# Mutational analysis of a minibinder against a bacterial HIT domain-containing protein

The target was a bacterial HIT domain-containing protein.

Target sequence: MGACKLCSELESRTSAWNQPLFESPNFVALPSLGALIEGWILLVPKRHFISFGAVPGSMLAEMNEFKGFLCSVLGQRYGTATAFEHGPIAAGRTVGCGVDHAHLHLVPLLFDLLAEVSPLLPSGVRWANAGIEECQDAYGRGQDYLYLEQPICSGWIATHDQFGSQLFRRAIATRIGVRDQYNWREYEQLPTVMATMQMVRALVSTGAADGLSGSAA

Starting minibinder: MKYRSKLDLEEILKEMPIEELEELLEIMKKRREDAKKAGKEQIYKSAKDMVSMTKKAIELKKAEQ

The two are predicted to dock like this:
Amino acid sequence: MGACKLCSELESRTSAWNQPLFESPNFVALPSLGALIEGWILLVPKRHFISFGAVPGSMLAEMNEFKGFLCSVLGQRYGTATAFEHGPIAAGRTVGCGVDHAHLHLVPLLFDLLAEVSPLLPSGVRWANAGIEECQDAYGRGQDYLYLEQPICSGWIATHDQFGSQLFRRAIATRIGVRDQYNWREYEQLPTVMATMQMVRALVSTGAADGLSGSAA
Amino acid sequence: MKYRSKLDLEEILKEMPIEELEELLEIMKKRREDAKKAGKEQIYKSAKDMVSMTKKAIELKKAEQ
């Protein structure tokens, strides 16, 4: 009966996707349940924070190094990763999609996610160039946010009082021709998730990951 | 390696119910054949490995019955 589903899953180890692909002192990388694309992984703090806007600034250097490493892993097999977050400022917000534990999506996309998601935004909402620090500012002002980086470290934020649910996922699903499969609760995509885990296993077992560094960010 | 992986995919498969393994096997066989026809070498190799590991997990579970 945990209040946080991700916290429970990280402790319970009852599902294939609860096994860390990689881990740092304060973060884990997990495969993404509902992955529409192979190579879709999550960067997740071990401690419970509602969104990355709530993550202490003291943890951001570690997060950025780990993100750079994870994107190098994805780059070996899939290509350049796009990062994004649906950023709620409190539990139960629609933008959080029922998962109120910070998770940054890292997905090797072959298209411009910023362009694909922009038509779904409420009227008058605009993107601003941003880093994670701007997510912290929005969180502190009580504004839900959408955040994305394409490429990594080239970030954009949009804020609004009431975003709809799963907007980045909806944009991706539509763009790749599977619009009706955007909802991760209805479409778990286990074979795609397993394929991502096999890629990591293959890299680790051949030692290919030994040459990767966190300095790519 | 700067970051460790604790992933053990073979152990994950070992813990799955046999019904789920049999379903996964059929899906991965189809993925393998589709990738071969499309010339998608990376996907083909990954699916081939998954088929092999899934078959092994099924055999082990049947031997335990």

All structures and outcomes reported here were computed, and none was measured by experiment.

## 1. Serine 5 to leucine and methionine 50 to alanine

With serine 5 changed to leucine and methionine 50 to alanine, predicted affinity was lower than for the starting design, which remained the current lead. Binder Ser5, in the N-terminal loop, had hydrogen-bonded to the backbone of target Leu21, while Met50, in helix 3, had lain against target Met194 and Gln198. The candidate could not be placed reliably. Losing either the hydroxyl or the hydrophobic bulk could have been responsible.

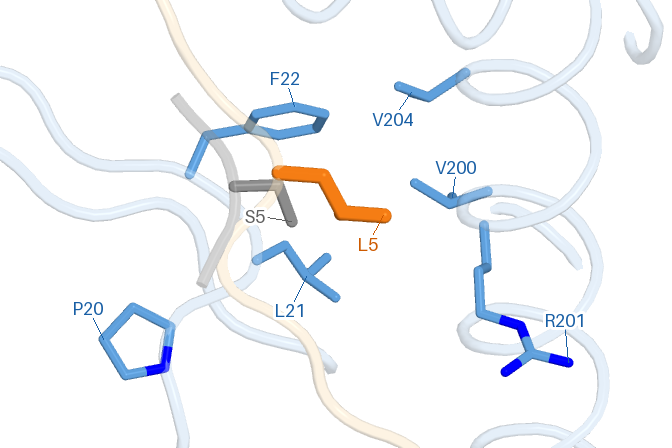
Serine 5 to leucine near target Leu21 and Phe22, with the old side chain in gray, the new one in orange and target residues in blue. Each close-up shows one of several predicted models, with close polar atoms joined by dashes; the description keeps to bonds found in a majority of the models.

## 2. Methionine 50 to leucine

Taken alone, methionine 50 to leucine was predicted to tighten binding, and this candidate became the current lead. Leu50 kept the contacts with target Met194 and Gln198. Elsewhere, binder Ile12 reached target Met194 and Met197, and binder Leu24 reached Pro191. The less flexible leucine may have helped the helices settle against this hydrophobic surface.

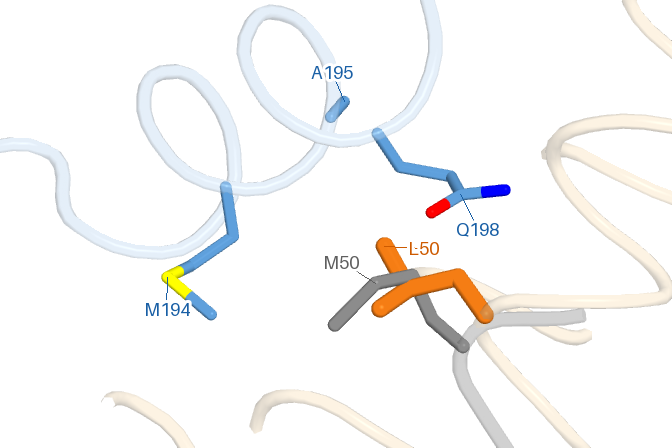
Methionine 50 to leucine, with target Met194, Ala195 and Gln198.

## 3. Leucine 13 to isoleucine and leucine 50 to lysine

The candidate combining leucine 13 to isoleucine with leucine 50 to lysine was expected to bind far more weakly than the current lead and was dropped. Both leucines had touched target Met194, from helices 1 and 3 respectively, and no dependable complex emerged without them. Altered branching or a charge beside that methionine could each have disturbed packing.

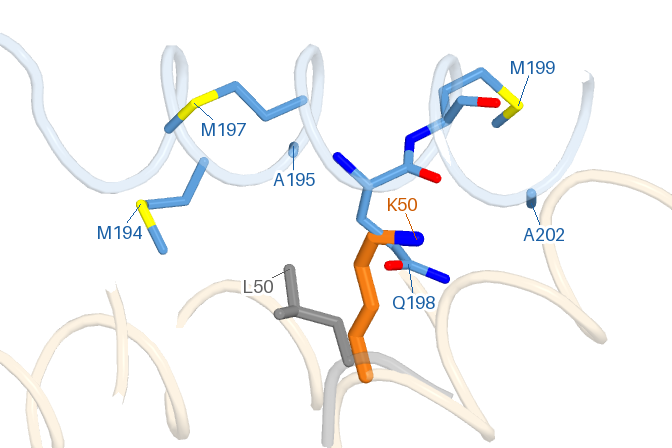
Leucine 50 to lysine, laid onto the earlier design's pose, with target Met194, Met197 and Gln198.

## 4. Leucine 7 to arginine

The prediction for leucine 7 to arginine was a large loss in affinity, so the current lead stood. Binder Leu7, in the N-terminal loop, had rested against target Leu21 and Met197. With arginine, the binding mode became uncertain, probably because these nonpolar residues offered nothing to compensate a charge.

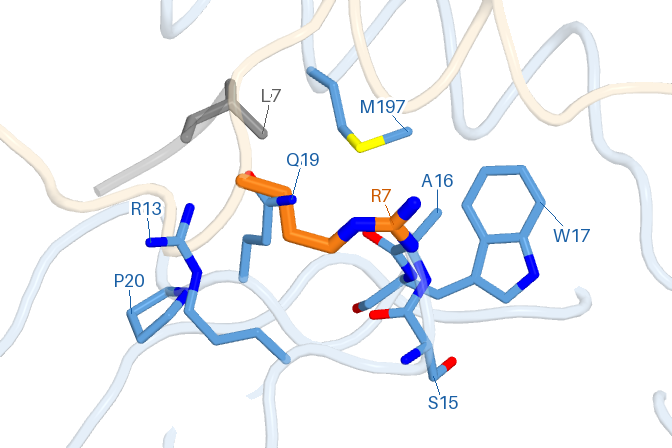
Leucine 7 to arginine, laid onto the earlier design's pose, with target Gln19, Pro20 and Met197.

## 5. Isoleucine 43 to phenylalanine

Once isoleucine 43 was changed to phenylalanine, the modelled grip was far tighter, and the mutation was carried forward. Ile43, in binder helix 3, had only grazed target Met199, whereas Phe43 packed against Glu38, Tyr78 and Met199. Binder Arg31 also gained contact with target Pro191. The aromatic ring apparently filled space that isoleucine had left empty.

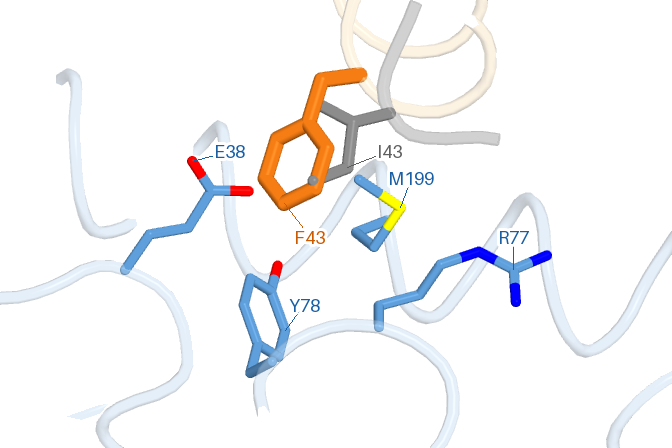
Isoleucine 43 to phenylalanine, with target Glu38, Arg77, Tyr78 and Met199.

## 6. Leucine 13 to isoleucine

With leucine 13 to isoleucine as the only mutation, predicted affinity was much lower, and the current lead was retained. Ile13 still touched target Met194. Some contacts formed elsewhere, but binder Arg31 lost target Pro191 and its hydrogen bond to Thr192, and binder Gln42 lost Arg77. The local contact did not explain the drop, although β-branching may have upset helix packing. This mutation might also have accounted for candidate 3, leaving the effect of Lys50 unresolved.

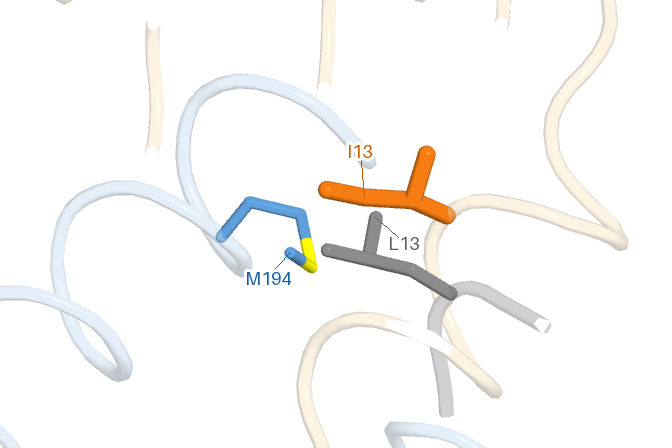
Leucine 13 to isoleucine, with target Met194.

## 7. Leucine 9 to aspartate

On its own, leucine 9 to aspartate was predicted to bind far less tightly than the current lead and was discarded. Leu9, in binder helix 1, had covered target Met194, Met197, Gln198 and Arg201. Asp9 kept Met194 and formed a salt bridge with Arg201, but the binder shifted, and its Lys2 and Ser5 lost their bonds to target Glu65 and Leu21. The new ion pair seemed a poor exchange for broad nonpolar packing.

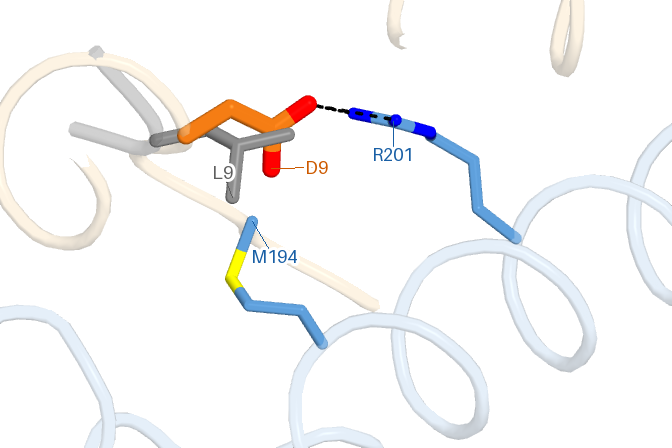
Leucine 9 to aspartate, with the old binder laid onto the new pose, beside target Met194 and Arg201.

## 8. Methionine 1 to tyrosine and leucine 50 to tyrosine

Changing both methionine 1 and leucine 50 to tyrosine was expected to weaken binding greatly, and neither mutation was kept. Binder Met1 had touched target Phe22, Ala209 and Asp210, and Leu50 had touched Met194 and Gln198. The candidate had no well-defined placement. A bulky ring may have crowded either site, but the two effects were not separated.

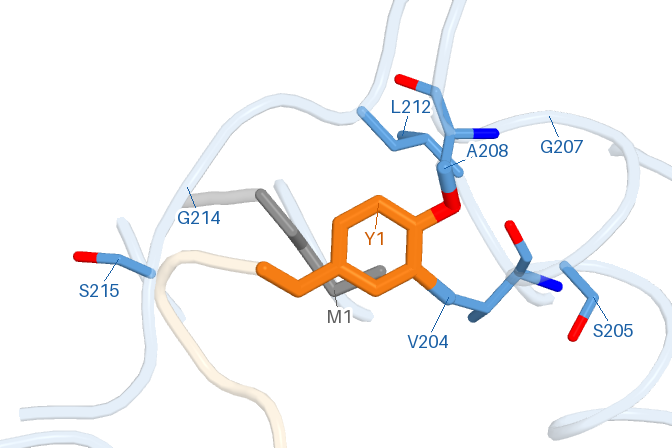
Methionine 1 to tyrosine, with target Val204, Ala208 and Leu212.

## 9. Glutamate 10 to aspartate and isoleucine 12 to leucine

For glutamate 10 to aspartate together with isoleucine 12 to leucine, the prediction was a gain in affinity, making this candidate the current lead. In binder helix 1, Glu10 had scarcely reached target Arg201, whereas Asp10 formed a salt bridge with it. Leu12 kept target Ala16, Gln19 and Met197 but gave up Met194, while binder Leu7 gained Gln19, Val200 and Arg201. Adding an ion pair while retaining Leu9 plausibly helped, though neither mutation was tested alone.

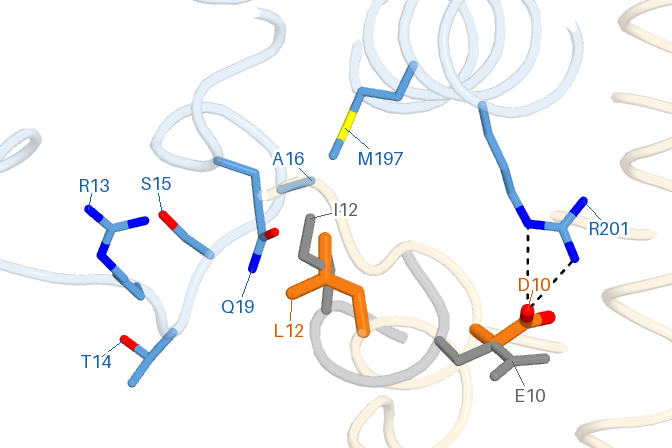
Isoleucine 12 to leucine and glutamate 10 to aspartate, with target Ala16, Gln19, Met197 and Arg201.

## 10. Methionine 53 to lysine

Once methionine 53 was changed to lysine, the modelled grip was far looser, and the current lead stayed in place. Met53, in binder helix 3, had lain against target Arg201, but Lys53 made no lasting contact. The binder moved, losing its Lys2 salt bridge to target Glu65 and its Arg4 backbone bond to Glu23. Repulsion between lysine and Arg201 was a likely cause.

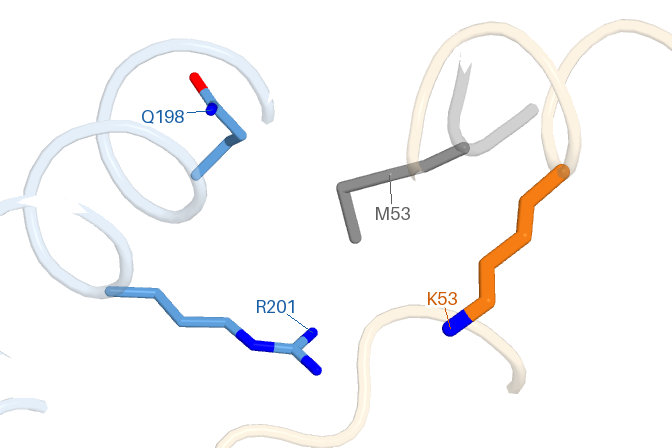
Methionine 53 to lysine, with target Gln198 and Arg201.

## 11. Leucine 7 to methionine and leucine 9 to phenylalanine

With leucine 7 changed to methionine and leucine 9 to phenylalanine, predicted affinity was much lower, so both leucines were retained. Binder Met7 lost target Val200 and exchanged packing on Arg201 for a backbone hydrogen bond, while Phe9 added Met194 to its contacts. The binder shifted, and its Lys2 and Lys6 lost salt bridges to target Glu65 and Glu23, although Arg4 gained one to Glu23. Hydrophobicity alone thus appeared insufficient, but either mutation could have spoiled the fit.

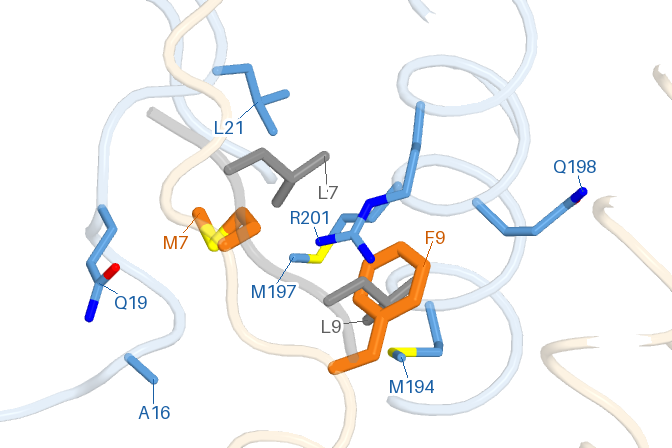
Leucine 7 to methionine and leucine 9 to phenylalanine, with target Leu21, Met194, Met197 and Arg201.

## 12. Isoleucine 27 to leucine and arginine 31 to alanine

Taken together, isoleucine 27 to leucine and arginine 31 to alanine were predicted to tighten binding, and both entered the current lead. In binder helix 2, Leu27 only brushed target Leu190 and Pro191, where Ile27 had packed on Pro191. Ala31 kept Pro191 but lacked the arginine's hydrogen bond to Thr192. Binder Leu24 gained target Leu190, while Leu13 and Met16 lost Met194. These contacts did not readily explain the gain, which may have reflected the high helix propensity of the new residues.

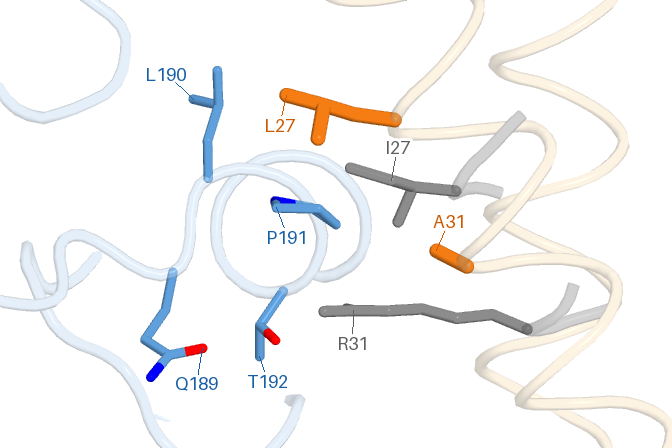
Arginine 31 to alanine and isoleucine 27 to leucine, with target Leu190, Pro191 and Thr192.

## 13. Leucine 7 to tryptophan

The leucine 7 to tryptophan candidate was expected to bind about as tightly as the current lead, which was kept. Binder Trp7 preserved packing on target Gln19, Leu21, Met197, Val200 and Arg201. It packed on Pro20 in place of a backbone bond and hydrogen-bonded to the Leu21 backbone, while binder Lys2 and Tyr3 lost packing on target Glu65. The site apparently tolerated a large hydrophobic ring without net benefit.

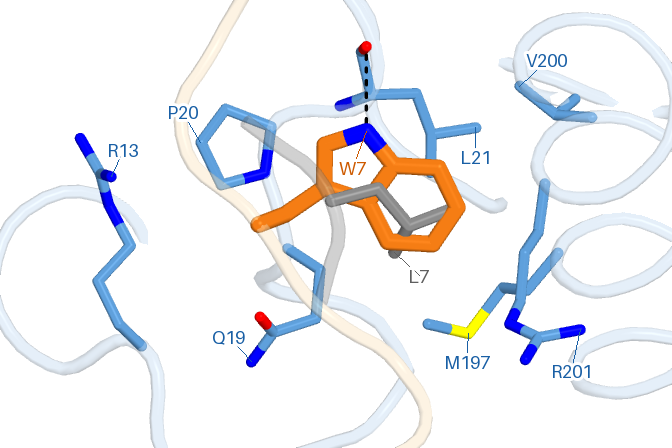
Leucine 7 to tryptophan, with target Gln19, Pro20, Leu21, Met197, Val200 and Arg201.

## 14. Leucine 7 to lysine and phenylalanine 43 to proline

The prediction for leucine 7 to lysine with phenylalanine 43 to proline was a large loss in affinity, and both were set aside. Binder Leu7 had occupied the site around target Leu21 and Met197. Phe43 had by then packed on target Glu38, Pro191, Thr192 and Ala195, with a backbone hydrogen bond to Glu38. No reliable arrangement was obtained. Lysine repeated the charge of candidate 4, and proline removed both a ring and a backbone NH, so either might have sufficed.

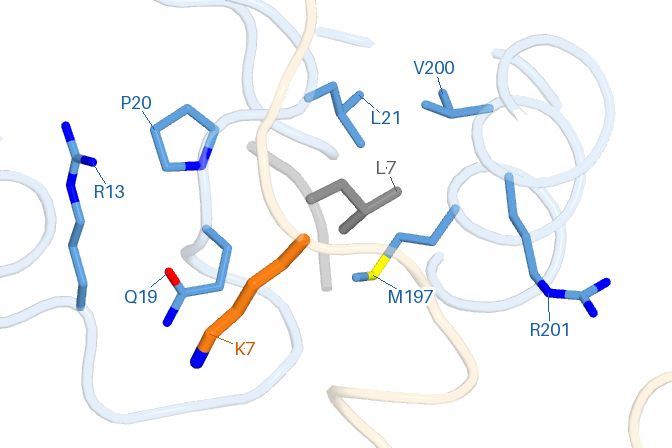
Leucine 7 to lysine, with target Leu21, Met197, Val200 and Arg201.

## 15. Leucine 9 to glutamate

Once leucine 9 was changed to glutamate, the modelled grip was far looser, and the current lead was unchanged. Binder Leu9 had packed against target Met197, Gln198 and Arg201, whereas the Glu9 candidate could not be positioned with confidence. As with aspartate, a carboxylate seemed unable to replace nonpolar contact, despite the nearby arginine.

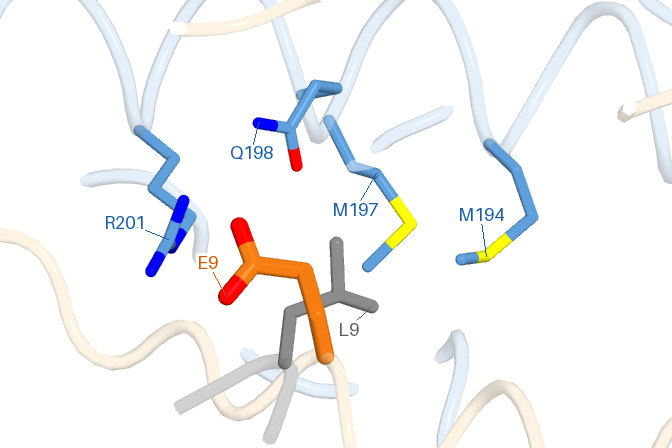
Leucine 9 to glutamate, with target Met194, Met197, Gln198 and Arg201.

## Final design and target preferences

The best design was candidate 12, which carried Asp10, Leu12, Leu27, Ala31, Phe43 and Leu50. Its interface was confidently modelled, and it was predicted to bind far more tightly than the starting design.

Final sequence: MKYRSKLDLDELLKEMPIEELEELLELMKKAREDAKKAGKEQFYKSAKDLVSMTKKAIELKKAEQ

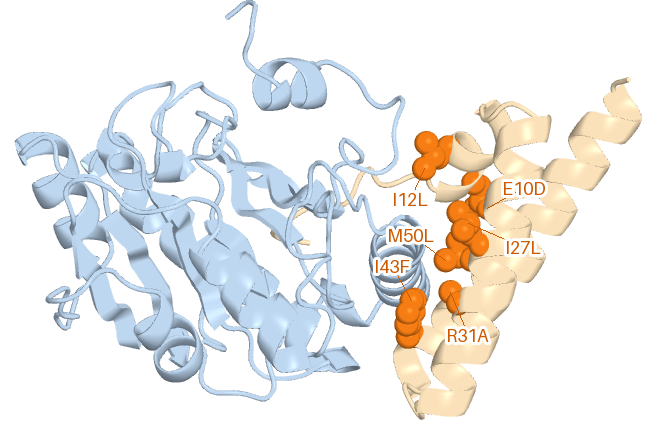
The final complex, with the target in pale blue, the binder in pale orange and side chains differing from the start as orange spheres.

The predictions favored hydrophobic coverage of the target helix from Leu190 to Arg201. On the binder, this meant leucine or tryptophan at position 7, leucine at 9 and 50, and phenylalanine at 43, beside target Glu38. Around target Arg201, they favored an uncharged Met53 and an acid at position 10, although Asp10, like Leu12, Leu27 and Ala31, was supported only as part of a pair. The binder's N-terminal loop completed the modelled interface, with Lys2 paired to target Glu65, Tyr3 against Phe66 and Phe69, and Arg4 and Ser5 bonded to the backbone of Glu23 and Leu21.

The predictions disfavored a positive charge at binder positions 7 and 53, an acid at 9 and isoleucine at 13. Overall, they favored well-fitted nonpolar side chains at the center of the interface, with salt bridges added alongside that packing and not in its place.